# Side-chain recognition between a minibinder and a bacterial serine-protein kinase

The target is a bacterial serine-protein kinase, or possibly one domain of it: MQRLSFDFPADTRILAKIGNLAADAGRNAGFNDVGIGDIQLAIDEACTNTIIHGLKKDPSRTFQLIIQWKTDEIEILIHEKGEPFDPSATRIPDPEASLEDRPVGGLGIYFVRELMDKVEYRTDEEGIKTLRMVKRVSKS

The starting minibinder has 67 residues: RILVVTITDGNGKPVTFEIDLDDGLSLIVEVEDPRISVDLIGEGIYVRRRRNAQGHLVVEIIPLPPQ

Backbone model:
Amino acid sequence: MQRLSFDFPADTRILAKIGNLAADAGRNAGFNDVGIGDIQLAIDEACTNTIIHGLKKDPSRTFQLIIQWKTDEIEILIHEKGEPFDPSATRIPDPEASLEDRPVGGLGIYFVRELMDKVEYRTDEEGIKTLRMVKRVSKS
Amino acid sequence: RILVVTITDGNGKPVTFEIDLDDGLSLIVEVEDPRISVDLIGEGIYVRRRRNAQGHLVVEIIPLPPQ
Repeated sequence: MQRLSFDFPADTRILAKIGNLAADAGRNAGFNDVGIGDIQLAIDEACTNTIIHGLKKDPSRTFQLIIQWKTDEIEILIHEKGEPFDPSATRIPDPEASLEDRPVGGLGIYFVRELMDKVEYRTDEEGIKTLRMVKRVSKS
Repeated sequence: RILVVTITDGNGKPVTFEIDLDDGLSLIVEVEDPRISVDLIGEGIYVRRRRNAQGHLVVEIIPLPPQ
């Protein structure tokens, strides 16, 4: 298994670079062009959501991206480096904000779940939010 | 500042990544198989090679401050 781990700024200009890294890793793992396209769409949507919703496009803030792969499998982890302890973890979402402030990618976690074989999202005790996505090469 | 990372498996099959180290952010490359090699081409970086507790090769790439 190989792993690349990066810290990236909350800046949408890095999305093309991330997509290229994921494509190269996916090709090395054995994915075809369709699978690579799915991986690129999923990581783009996930990173866009992290940059816009989690980090508010503040380029002084970072997220950790981990791309790891082996024969026939790729795994992508996104660790949103949260602000210092934030009681908003119990905050009720603002419905008006969600109507006007939806990200340009707009598809959300449901789209990622259509592209990837496993999608997990959780927040740890320190408030760090982690998105984990796994895709396997289809054997048939 | 483009860093070129080549990972070559035990059969000699390479994969190459071109990584833009803008903003001075660090990169960590980890490989489980000791037969896998990691080759780097780039300037303005400090490279540290170590093994972790699982015996994996870890290559830490730290961009140096701009001149």

The site combines the target's N-terminal strand, from Gln2 to Pro9, with a helical surface from Ile14 to Asn28 and nearby Trp69. The binder's third strand pairs with that target strand, while its second lies against the helical surface.

Each round alters the template, the best design so far. All structures and outcomes express a computational view of the interface, and none is a laboratory measurement.

## Round 1: I19L and E32F

Predicted binding after I19L and E32F is weaker. In the template, Ile19 meets target Phe6 and Leu21, and Glu32 pairs its backbone with target Met1. The variant cannot be placed reliably, so the cause remains unclear.

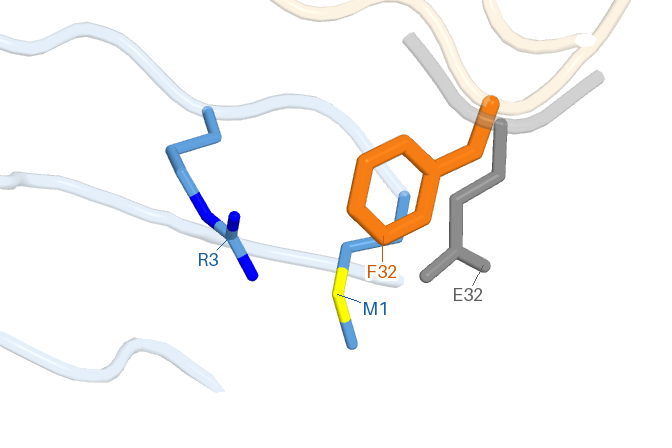
E32F beside target Met1 and Arg3, with the old side chain gray, the new one orange and target residues blue. Only one of the repeated predictions is pictured each time, with dashes for its possible hydrogen bonds; a bond that most other predictions lack is treated as absent in the text.

## Round 2: I36D

I36D is expected to leave the binder holding the target far more tightly. Ile36, in a binder loop, merely rests against target Gln2, whereas aspartate hydrogen-bonds to it, probably a better match for that polar amide. The change enters the template.

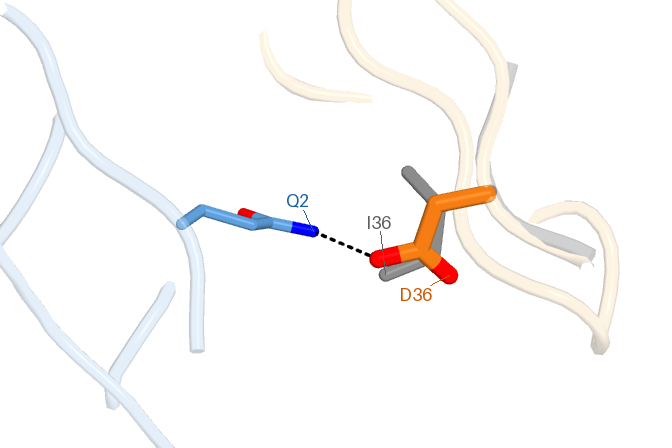
I36D beside target Gln2.

## Round 3: V4Y and R50Y

When V4Y and R50Y are introduced, modelled binding improves, and both are kept. These positions, on the binder's first and fifth strands, make no persistent target contact before or after, so contacts do not explain the gain.

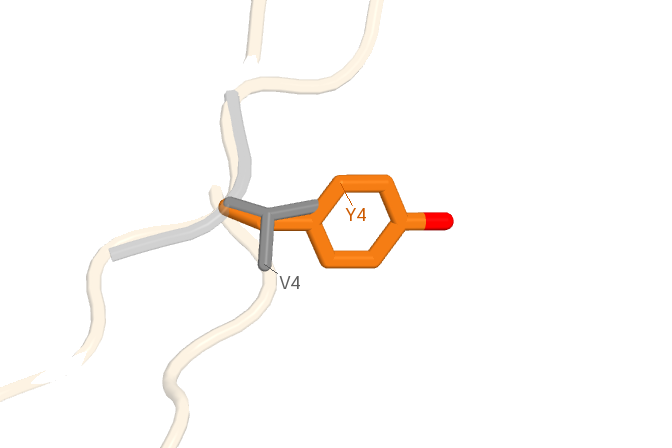
V4Y, with no target residue near enough to draw.

## Round 4: G24I and Y46D

Computed binding after G24I and Y46D is stronger, and both are carried forward. The binder's loop residue Gly24 only grazes target Asp7 and Phe8; isoleucine settles against Phe6 and Phe8, plausibly burying more nonpolar surface. Binder Val15 and Ile19 also pick up target Asp24 and Leu21, respectively. Position 46 has no lasting target contact, but may share the credit.

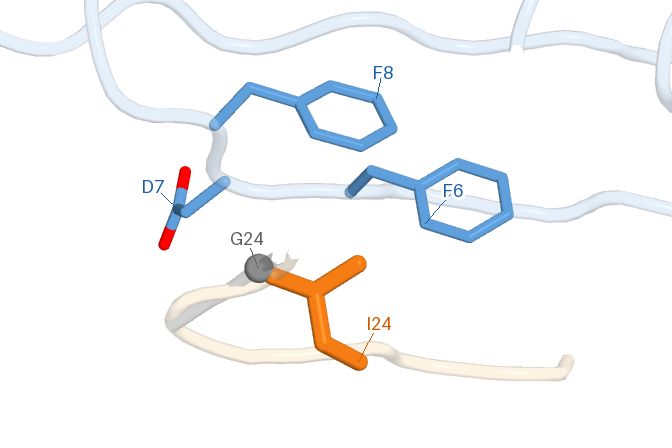
G24I with target Phe6, Asp7 and Phe8.

## Round 5: D20E and V29Q

D20E and V29Q are predicted to loosen binding greatly. The template's Asp20 forms a salt bridge with target Lys17, and its Val29 touches target Leu4. The variant has no dependable placement; either a longer acid or a polar amide beside leucine could be responsible.

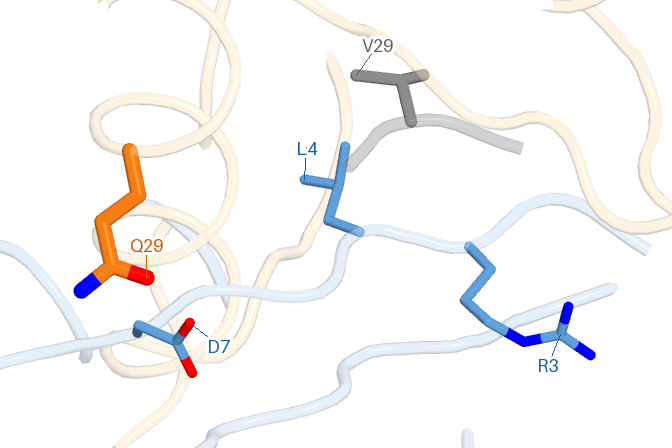
V29Q overlaid on the template's pose, with target Arg3, Leu4 and Asp7.

## Round 6: V29R

With V29R alone, modelled binding declines sharply, and the binder's placement is again uncertain. A long, charged side chain seems a poor substitute for valine against target Leu4, which also casts suspicion on the preceding glutamine.

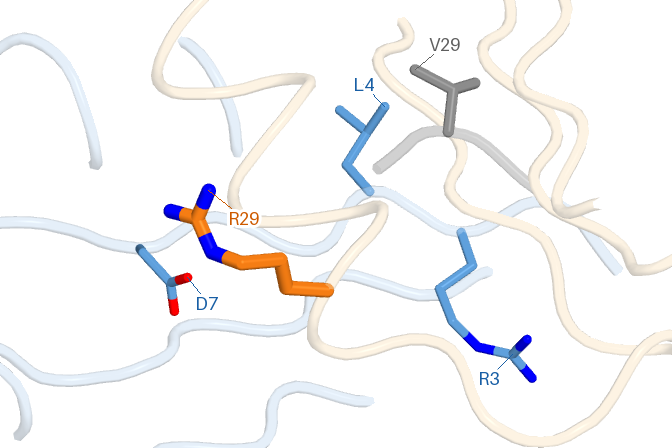
V29R overlaid on the template's pose, with target Arg3, Leu4 and Asp7.

## Round 7: V15F and F17W

Predicted binding after V15F and F17W is weaker. On the binder's second strand, Trp17 retains phenylalanine's target neighbours: Leu4, Leu21, Asp24, Ala25 and Trp69. Binder Phe15 keeps target Asp24 but loses Asn28, and binder Ile19 separates from Leu21. The added bulk may disturb a close fit.

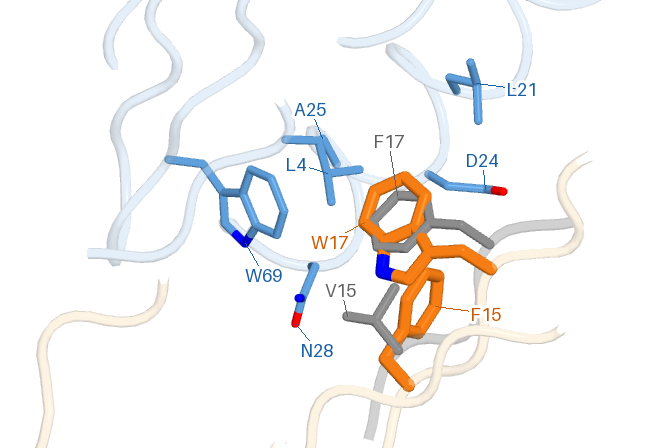
F17W and V15F among target Leu4, Leu21, Asp24, Ala25, Asn28 and Trp69.

## Round 8: I28T and R48T

I28T and R48T are expected to leave binding about as tight, so the template stands. Binder residue 28 bonds to target Ser5 through the backbone, which threonine also supplies. Position 48 makes no sustained target contact in either form.

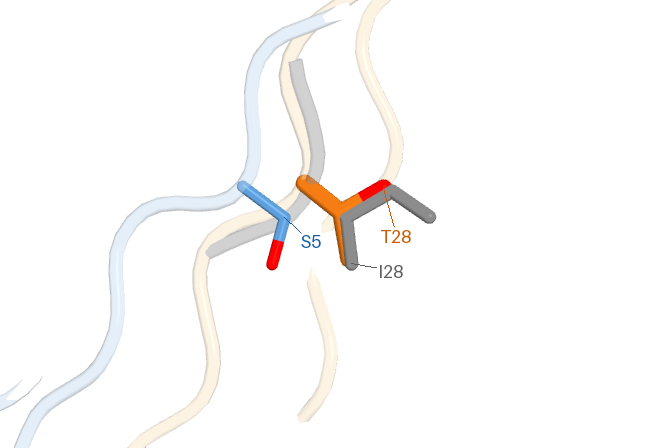
I28T beside target Ser5.

## Round 9: I19L and E32Q

When I19L and E32Q are introduced, computed binding holds steady, and neither is kept. Binder Leu19 still meets target Phe6 and Leu21, and Gln32 preserves the backbone bond to target Met1. This points toward E32F as the liability in round 1, although the template then was different.

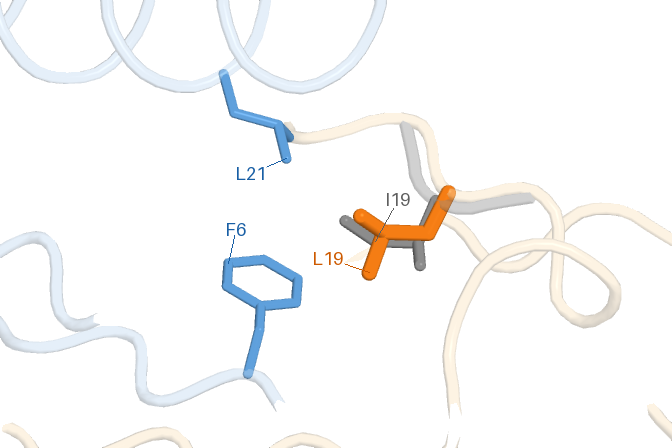
I19L with target Phe6 and Leu21.

## Round 10: D20L and L27Q

Modelled binding after D20L and L27Q is weaker. Binder Leu20 touches target Lys17 but cannot form the salt bridge, and binder Asp23 stops leaning on that lysine. Gln27 retains target Phe6 but loses Leu4. Lost charge pairing and poorer nonpolar contact may both contribute.

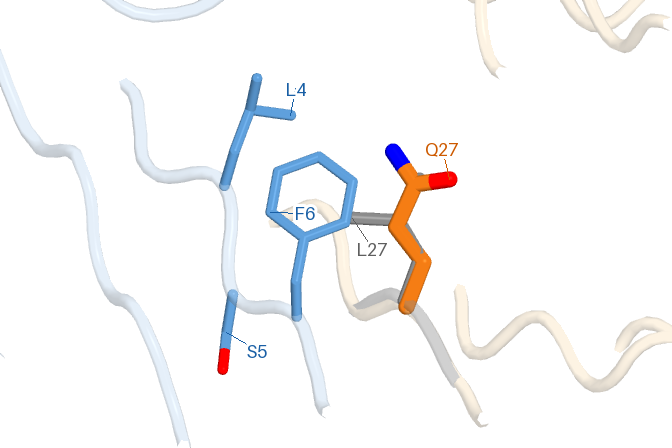
L27Q with target Leu4, Ser5 and Phe6.

## Round 11: T6V

T6V is predicted to leave affinity much the same and is not adopted. Neither side chain at this first-strand position consistently reaches the target. Binder Val15 loses contact with target Asp24, at no evident cost.

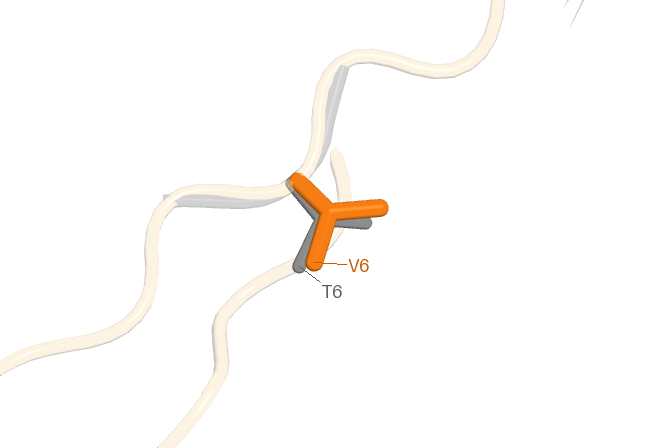
T6V, with no target residue close enough to show.

## Round 12: D23M

With D23M, computed binding holds roughly steady, and the template stays. Methionine keeps this binder loop against target Ile14 and Lys17, although the salt bridges from binder positions 20 and 23 to Lys17 disappear. Those bridges may be dispensable, or nonpolar contact may compensate.

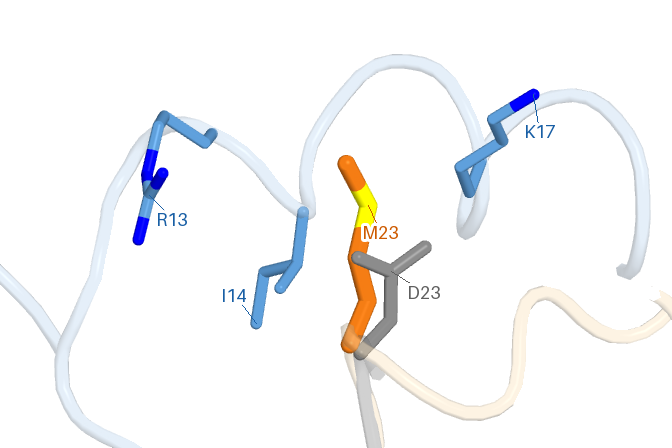
D23M near target Arg13, Ile14 and Lys17.

## Round 13: L27R and E30Y

Predicted binding after L27R and E30Y is far weaker. Binder Leu27 nestles against target Leu4 and Phe6, whereas arginine only skims Phe6 and Asp7. Tyr30 still touches target Arg3 but lacks glutamate's salt bridge and backbone bond. Binder Ile7, Ile19 and Ile24 also lose nonpolar contacts, suggesting that disruption spreads beyond the paired strands.

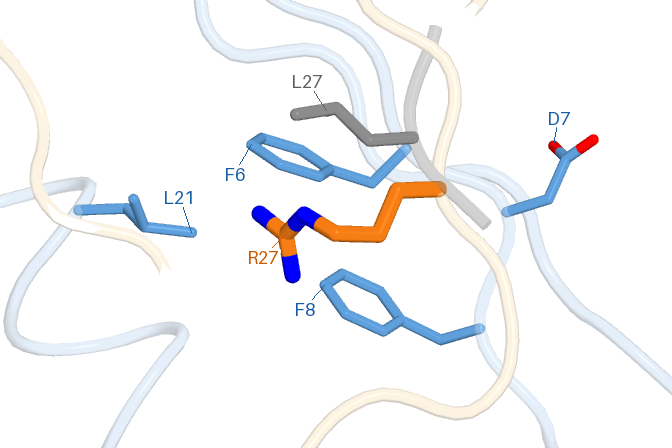
L27R with target Phe6, Asp7, Phe8 and Leu21, the old binder overlaid on the new pose.

## Round 14: I7R and I24V

I7R and I24V are expected to leave the binder gripping far less tightly. Arg7, on the binder's first strand, gains hydrogen bonds to target Gln2 and Asn28 but gives up isoleucine's contact with Trp69. Since Val24 still reaches target Phe6 and Phe8, arginine is the likelier cause, though it is not tested alone.

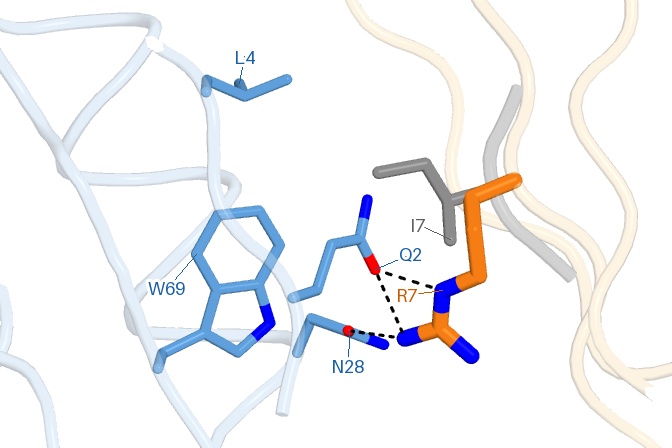
I7R among target Gln2, Leu4, Asn28 and Trp69.

## Round 15: F17M and S26K

When F17M and S26K are introduced, modelled binding declines. Binder Met17 loses target Leu21 and Ala25, while binder Ile7 and Ile19 lose Trp69 and Phe6, respectively. Lys26 keeps the backbone pairing with target Asp7, exchanging serine's additional hydrogen bond there for one to the backbone of target Pro87. New bonds to target Lys17 apparently cannot offset the losses.

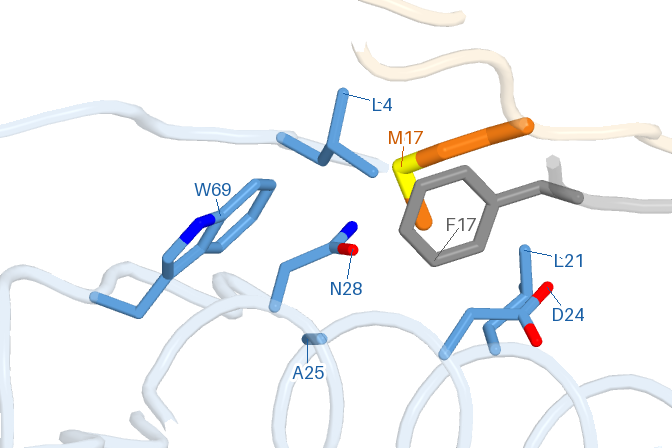
F17M among target Leu4, Leu21, Asp24, Ala25, Asn28 and Trp69.

## Round 16: L25D and I28T

Computed binding after L25D and I28T is about the same, and neither is retained. Binder Asp25 loses target Thr62, but the backbone bonds to target Asp7 and Ser5 survive, which may explain why even an acid beside Asp7 is tolerated.

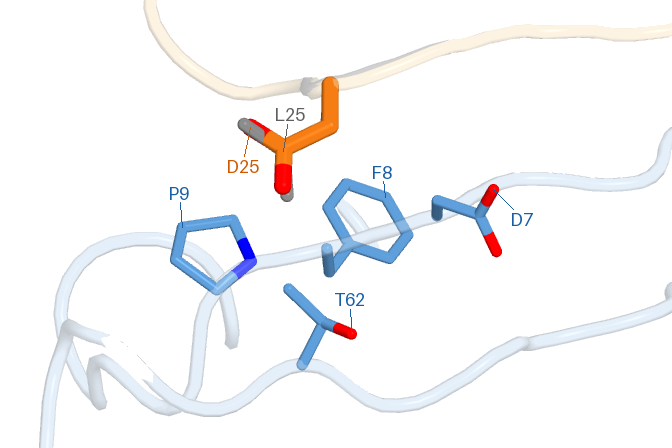
L25D with target Asp7, Phe8, Pro9 and Thr62.

## Round 17: L27W and I28S

L27W and I28S are predicted to leave binding much looser. Binder Ser28 maintains the backbone bond to target Ser5, while Trp27 touches target Phe6 but loses Leu4. Every replacement tried for Leu27 shares that loss, suggesting that shape matters alongside hydrophobicity, although each comes with a second change.

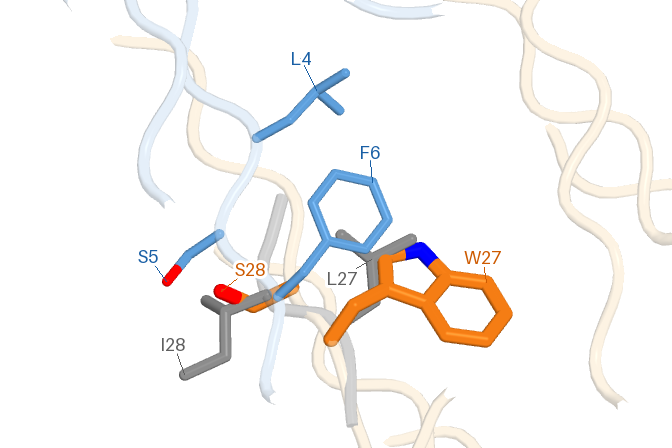
L27W and I28S with target Leu4, Ser5 and Phe6.

## Round 18: L25V and I28T

With L25V and I28T, modelled binding holds steady, leaving the template unchanged. Like aspartate, binder Val25 gives up target Thr62 but stays against Asp7. Both positions keep their backbone bonds, which seem to matter more than their side chains.

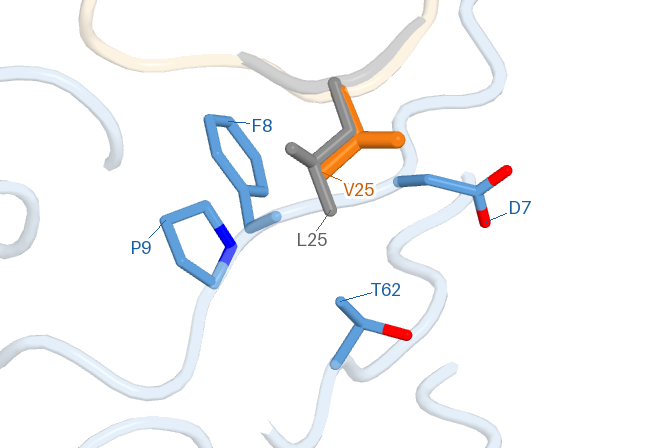
L25V with target Asp7, Phe8, Pro9 and Thr62.

## Round 19: D36N

Predicted binding after D36N is about the same, and aspartate stays. Asparagine only brushes target Gln2, without the hydrogen bond. The large gain in round 2 may therefore owe more to replacing isoleucine with a small polar loop residue than to that particular bond.

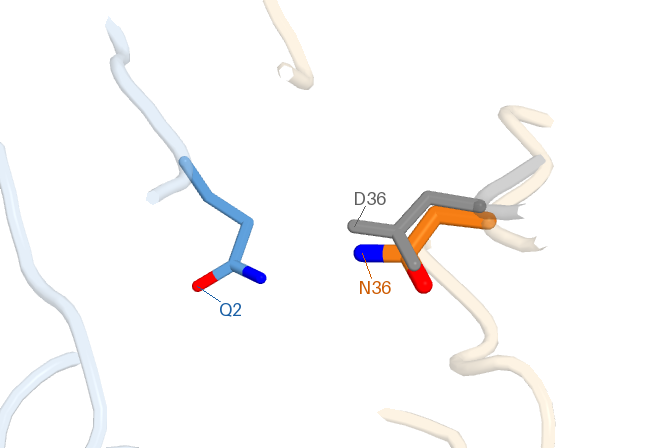
D36N beside target Gln2.

## What the target asks of a binder

The best design overall is the template from round 4: RILYVTITDGNGKPVTFEIDLDDILSLIVEVEDPRDSVDLIGEGIDVRRYRNAQGHLVVEIIPLPPQ

It carries V4Y, G24I, I36D, Y46D and R50Y, has a confidently modelled interface, and is predicted to bind far better than the start.

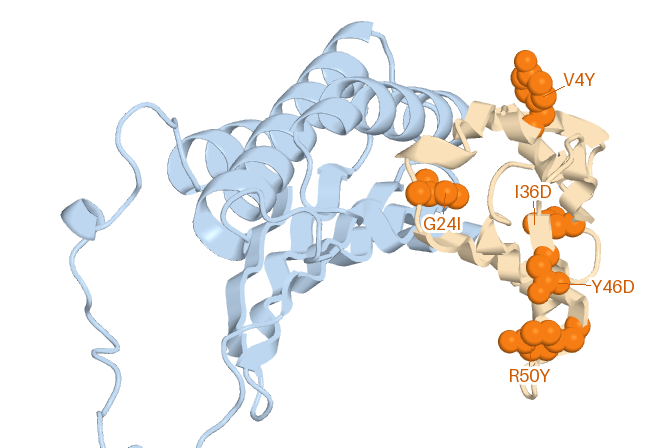
The final complex, with the target pale blue, the binder pale orange and side chains that differ from the start as orange spheres.

The predictions favor backbone pairing with the target's N-terminal segment through binder positions 25, 26, 28, 30 and 32. Positions 25 and 28 tolerate some side-chain variation while that pairing survives.

Alongside it, they favor closely fitted nonpolar binder residues: Ile7 against target Trp69, Phe17 spanning the target's strand and helical surfaces, isoleucine or leucine at 19, Ile24 against target Phe6 and Phe8, and Leu27 and Val29 against target Leu4. Position 36 does best with aspartate or asparagine. Acids at 20, 23 and 30 complement target Lys17 and Arg3, although the Lys17 bridges can be lost without a predicted penalty.

The clearest thing to avoid is arginine at binder position 29. Paired changes also argue against arginine at 7 or 27, glutamine at 27 or 29, methionine at 17, and bulkier aromatic residues at 15, 17, 27 or 32. In these models, extra hydrogen bonds do not appear to repay a loss of nonpolar fit.